# Reading an antibody interface on the FtsQ POTRA domain

The starting design was an antibody Fv set against the POTRA domain of FtsQ, a cell division protein from Vibrio cholerae serotype O1. Its heavy chain covered a patch of target loops, while its light chain lay mostly along the neighbouring helices. Nothing was measured in a lab: all structures and outcomes here were computed.

Target: LPLSKLVLQGDLHYVSALDVQRVLARLDHIGTFMSQDINVLQESVQSIPWVSHASIRKQWPDTIKVYLTEY

Starting design: VH: EVQLVESGAEVKKPGSSVKVSCKASGGSFSNYFISWVRQAPGQGLEWMGRIFPKLGTARYAQKFQGRVTITADESTSTAYMELSSLRSEDTAVYYCARLARPPSAAAFDYWGQGTTVTVSS VL: QSALTQPASVSGSLGQSVTISCTGTSSDIGRYGFVSWYQQHPGKAPNLMIYDDTRPSGVSNRFSGSKSGNTASLTISGLQAEDEADYYCSSLGAGATYVFGGGTKLTVL

Structure prediction before any mutation:
């Protein structure tokens, strides 16, 4: 699934890019991250209990930028 | 070693409230989520909600929304769960549990000993 | 409305293996994938045995976890008398909530 680049941003102490990638990889049959609704991506990242807020940006052609705030 | 020690057993009448405490020791308190999980006699585990003590932010399972309040006191390293409008169905053992850090971020690694709350007329 | 379905009981003989299933939906196990397993002896608090397919430090290598689709499994090999207990699975739900399975009583014969 992670054919796209994932750029994780924020002052992070607990949540890793692998944690985010793991959650996003479980989205049902989407081909690539780039075809997914940003709101679905955001909801999935925010399901990680240690994430208080996530902002998702797509950077065409292959990059998902995720800005996180941790608890 | 992290320990969670809960307050003693309670016997309550229907319609009243109960407040159970959970004192943490042996590790950081404020930077860890504390959840409350109950278990009725002969039944399974039921998640009630959680708090992040440093921010005081709590989240509740829908079933308990409006009846449960979870709070924390950083100065005493103690979390509290208050359940109001008690019914006989609320008779259970109430556990506090700590959420582990990543990569096991969805698992409860430390549990209190449990507090028995009995609701009877 | 059980959030996660487990068999009510399973049994196995000393030295054999047993597998306990935990079936959810595409809204929990199938979506978020964070599944954990707890052992509970009578009168005691639950004890974490497995998160996903990883054992916490101090947990016997006889315990292993796996997941496929909407189903997670706990396998206990080389059954010992002390394994007789209740076992619960847990998963994340929507909005970082949690759900537990109904529990499985393991009897060691």

Numbering is sequential along each chain, and antibody residues are labelled heavy or light. Heavy F33, F52, L55 and L99 gathered around target P49, W50 and Y71, while heavy R101 and P102 met target Y14. Light R31 and D52 formed salt bridges with target E43 and R22, respectively.

Each mutant was made from the template, meaning the best design so far.

## Around target P49 and W50

The first mutant changed Y to V at heavy position 32 and R to Y at heavy position 101. The original tyrosine grazed target W50, and the arginine rested against target Y14. Computed binding went down, and the template stayed. No reliable pose emerged, so the contacts could not explain the loss.

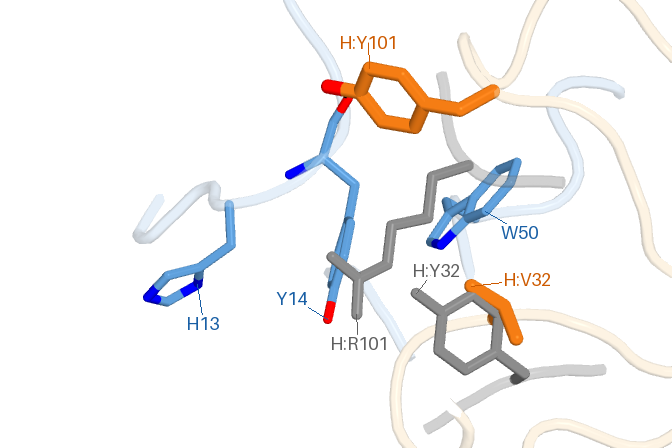
Heavy R101Y and Y32V near target H13, Y14 and W50, with old side chains gray, new ones orange and target residues blue. Dashes in these pictures mark polar contacts in a single prediction; the description keeps to bonds found in a majority of the models.

Next came Y to N at heavy position 32, at the edge of target W50, and F to I at heavy position 52, whose ring lay against target W50 and Y71. The pair was predicted to diminish binding and was dropped. The complex could not be placed with confidence, though losing aromatic packing may have mattered.

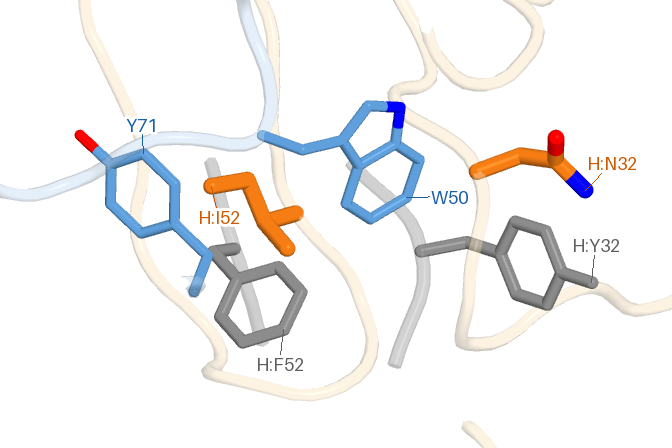
Heavy F52I and Y32N beside target W50 and Y71.

The third mutant combined A to G at heavy position 100 with F to Y at light position 34. The alanine's backbone hydrogen-bonded to target W50, and the phenylalanine touched target V23. The changes were predicted to be harmless but no help, and were not kept. The pose shifted: heavy G100 only brushed target W50, light Y34 met target P49, and light A94 reached target S47. Heavy F33 and L99 left target P49 and light R31 lost its salt bridge, so gains and losses may have cancelled.

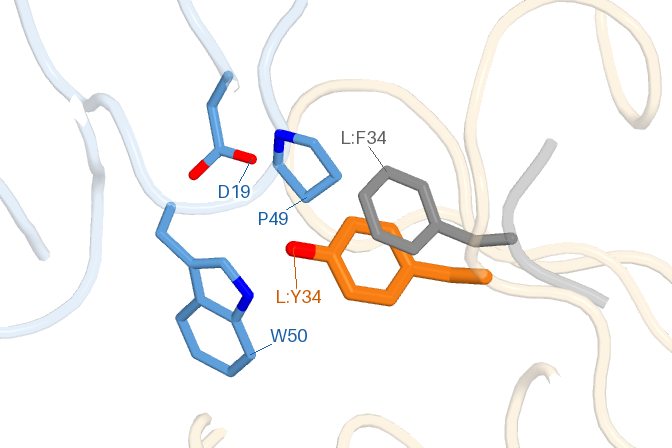
Light F34Y with target D19, P49 and W50, the old binder overlaid on the new pose.

Another mutant paired Y to D at heavy position 32 with L to E at light position 92. The tyrosine skimmed target W50, while the leucine sat against target P49. This was predicted to be harmful and was set aside. There was no dependable pose, but acids beside a nonpolar patch could be costly because they must shed water.

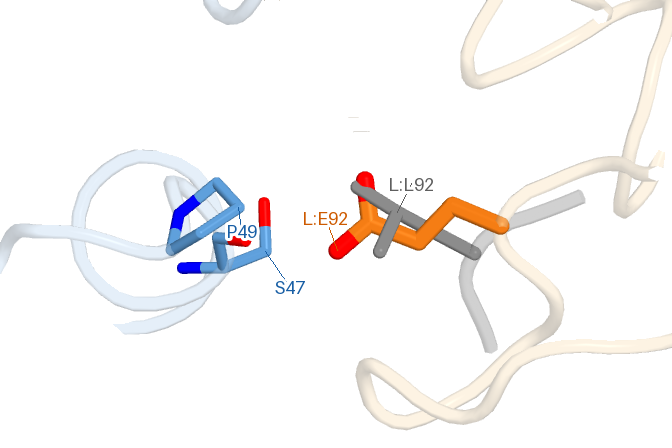
Light L92E near target S47 and P49.

## The CDR3 loops and their neighbours

The fifth mutant changed A to I at heavy position 105 and A to S at light position 96. The heavy alanine scarcely reached target P49 and W50, and the light one touched target S47. Computed binding went up, and this became the template. Heavy I105 now pressed against target D19 and W50, while light S96 added hydrogen bonds to the backbone of target Q46 and S47. Fuller packing and a well-placed hydroxyl may have outweighed the lost bonds from light R31 and Y32 to target E43.

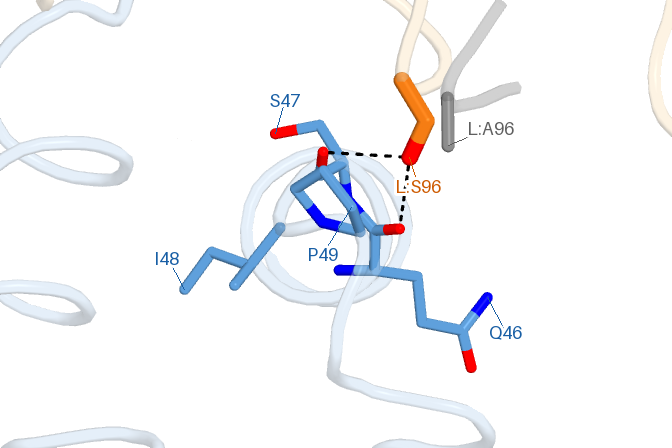
Light A96S alongside target Q46, S47, I48 and P49.

Then came R to K at heavy position 101 and A to V at light position 94. In this template, the arginine hydrogen-bonded to target Y14 and lay against it and W50; the alanine had no consistent partner. The pair was predicted to boost binding and was carried forward. Lysine preserved the arginine's contacts, and valine just brushed target R26. The benefit may have arisen elsewhere: heavy R50 met target P49, heavy T57 met target Y71, and light S27 gained a backbone hydrogen bond to target R26.

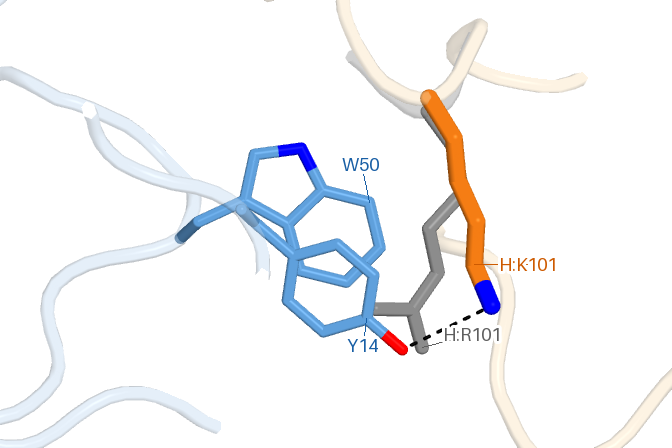
Heavy R101K beside target Y14 and W50.

The next mutant changed N to M at heavy position 31, which grazed target W50, and L to Q at heavy position 99, which leaned on target P49. Computed binding went down sharply, so neither was kept. No trustworthy pose resulted, but a polar amide plausibly suited the proline ring less well than leucine did.

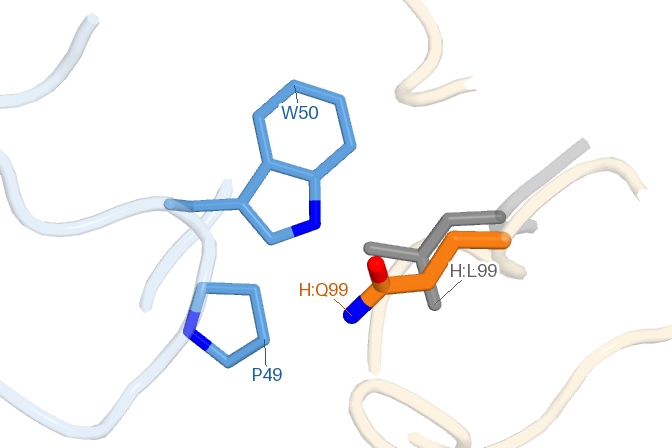
Heavy L99Q with target P49 and W50.

I to V at heavy position 105 was then combined with G to A at light position 93. The isoleucine contacted target D19, I48 and W50, and the glycine's backbone hydrogen-bonded to target R26. Predicted to be very harmful, this mutant was discarded. Valine only skimmed target I48 and P49, alanine held no stable contact, and light S27 also lost its bond to target R26. Shorter reach and a less flexible loop could both have contributed.

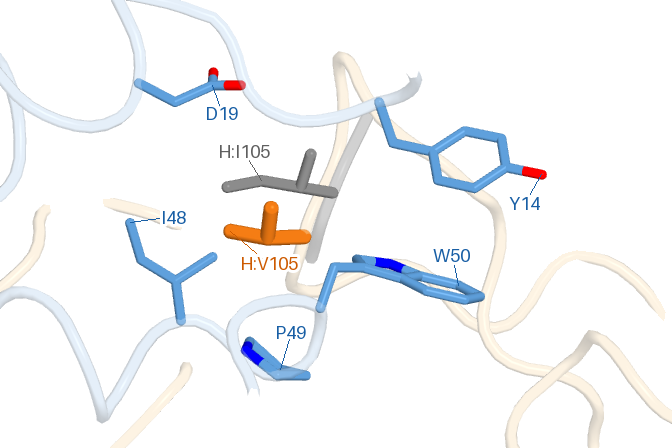
Heavy I105V among target Y14, D19, I48, P49 and W50.

The ninth mutant made R to M at heavy position 50 and P to Y at heavy position 102, replacing residues that rested on target P49 and Y14, respectively. It was predicted to diminish binding greatly, and the template stood. With the pose unresolved, one can only suspect the lost charge or the loss of proline's hold on the loop shape.

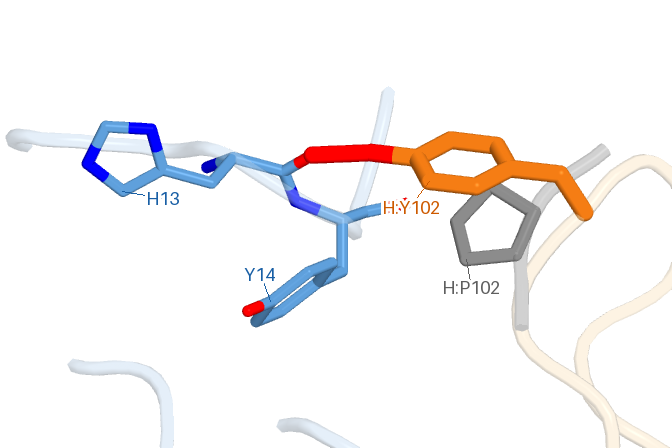
Heavy P102Y near target H13 and Y14.

## The target's R22 helix and the wider interface

Two glycines changed next: G to Y at light position 33 and G to L at light position 95. The first made a backbone hydrogen bond to target R22, and the second lightly touched target S47. Computed binding went far down, and the glycines stayed. Tyrosine lay against target R22 without that bond, and leucine only grazed target E43 and S47. Light S27 and Y32 also lost backbone bonds, suggesting that the added bulk disturbed CDR-L1.

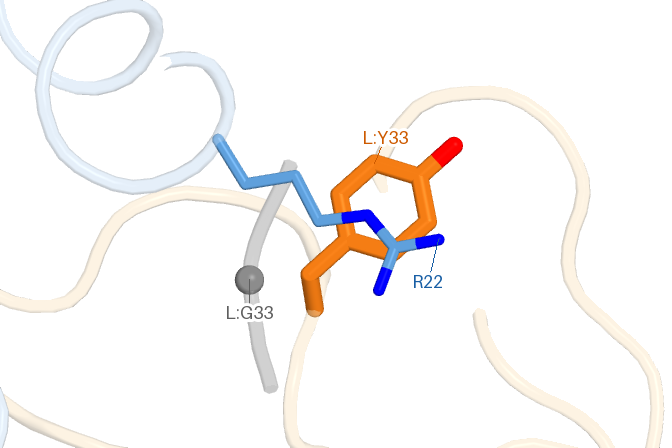
Light G33Y beside target R22.

The following mutant changed T to V at heavy position 57 and Y to S at light position 32. Threonine touched target Y71; tyrosine spread across target L1, R22, A25 and R26, with a backbone hydrogen bond to R22. The pair was predicted to be harmful and was not adopted. Valine still met target Y71, but serine retained only packing against target R22, and light G93 lost its bond to target R26. Apparently nothing made up for those losses.

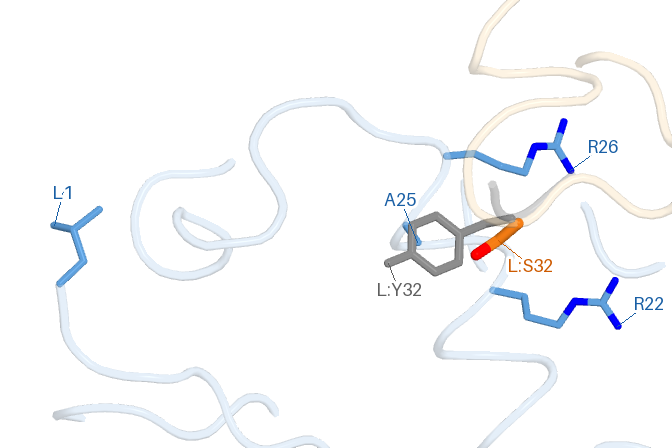
Light Y32S with target L1, R22, A25 and R26.

K to P at heavy position 101 came with S to A at light position 96. Lysine hydrogen-bonded to target Y14 and touched W50, while serine bonded to the backbone of target Q46 and S47. Computed binding went down steeply, leaving the template unchanged. No convincing pose was found, though neither new side chain can donate a hydrogen bond, which offers a possible reason.

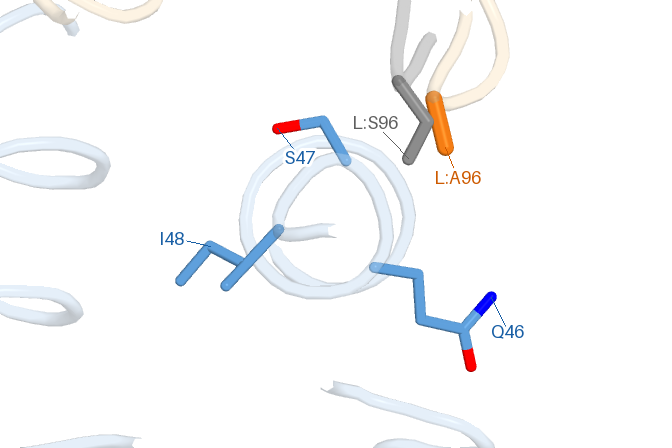
Light S96A near target Q46, S47 and I48.

The thirteenth mutant changed S to V at light position 26, which brushed target R26 and D28, and D to S at light position 52, the salt-bridge partner of target R22. It was predicted to diminish binding substantially and was dropped. Valine found no lasting contact, and serine scarcely reached target R22. Light Y32 lost its backbone bond there too, so the charge pair may have anchored this region.

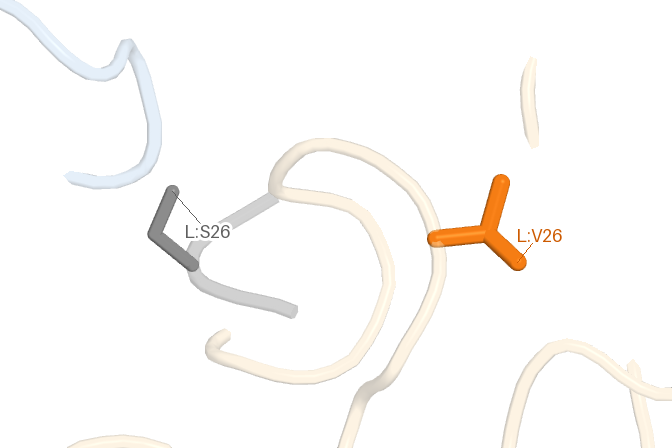
Light S26V, with the old binder overlaid on the new pose and no target residue close enough to draw.

Two earlier changes were then combined: I to V at heavy position 105, which contacted target D19, I48 and W50, and S to A at light position 96, which bonded to target Q46 and S47. Computed binding went down, and the template was retained. Valine made only glancing contacts, while alanine touched target S47 without the hydrogen bonds. Light G93 also released target R26. Both reach and the hydroxyl probably mattered, though their effects were not separated.

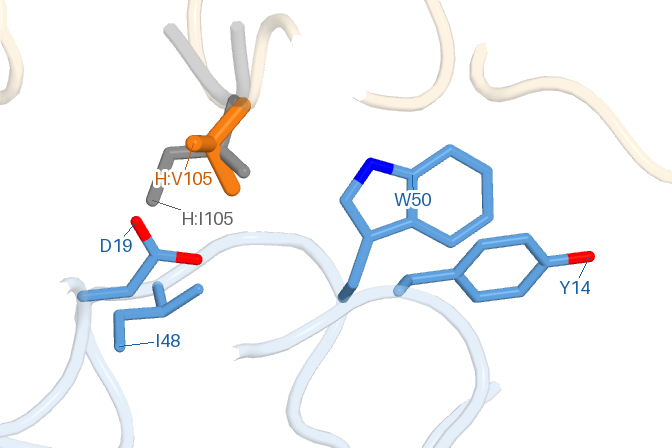
Heavy I105V with target Y14, D19, I48 and W50.

Another mutant made T to D at heavy position 57, next to target Y71, and Y to G at light position 32, whose tyrosine spanned target L1, R22, A25 and R26. This was predicted to be helpful and became the template. Aspartate added a hydrogen bond to target Y71, while glycine only skimmed the helix. Heavy R50 left target P49, heavy I105 left target I48, and light G93 lost its bond to target R26. The earlier valine and serine pair also removed the ring, so the different outcome may reflect the new hydrogen bond, glycine's flexibility, or both.

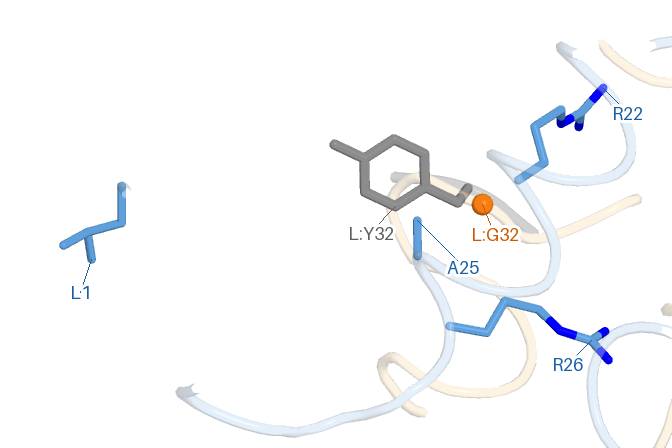
Light Y32G beside target L1, R22, A25 and R26.

## The whole interface

That mutant was the best overall, with computed binding far above the start and a moderately confident interface. It carried heavy T57D, R101K and A105I, plus light Y32G, A94V and A96S.

Final design: VH: EVQLVESGAEVKKPGSSVKVSCKASGGSFSNYFISWVRQAPGQGLEWMGRIFPKLGDARYAQKFQGRVTITADESTSTAYMELSSLRSEDTAVYYCARLAKPPSIAAFDYWGQGTTVTVSS VL: QSALTQPASVSGSLGQSVTISCTGTSSDIGRGGFVSWYQQHPGKAPNLMIYDDTRPSGVSNRFSGSKSGNTASLTISGLQAEDEADYYCSSLGVGSTYVFGGGTKLTVL

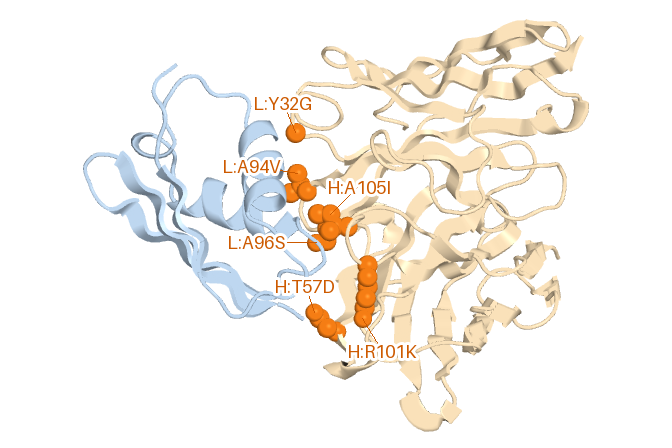
The final complex, with the target pale blue, the binder pale orange and side chains that differ from the start as orange spheres.

Because changes came in pairs, individual preferences remain inferences. The predictions favored nonpolar cover over target P49, W50 and Y71: aromatics at heavy 33 and 52, leucines at heavy 99 and light 92, and isoleucine's reach at heavy 105. Around that core, they favored specific polar partners: heavy D57 for target Y71, heavy K101 (beside P102) for target Y14, light S96 for the target backbone at Q46 and S47, and light D52 for target R22.

They disfavored mutants that made those leucines polar, shortened heavy I105, enlarged light G33, G93 or G95, or removed the polar partners. Every mutant replacing heavy Y32 also lowered computed binding, so even a faint contact deserves caution.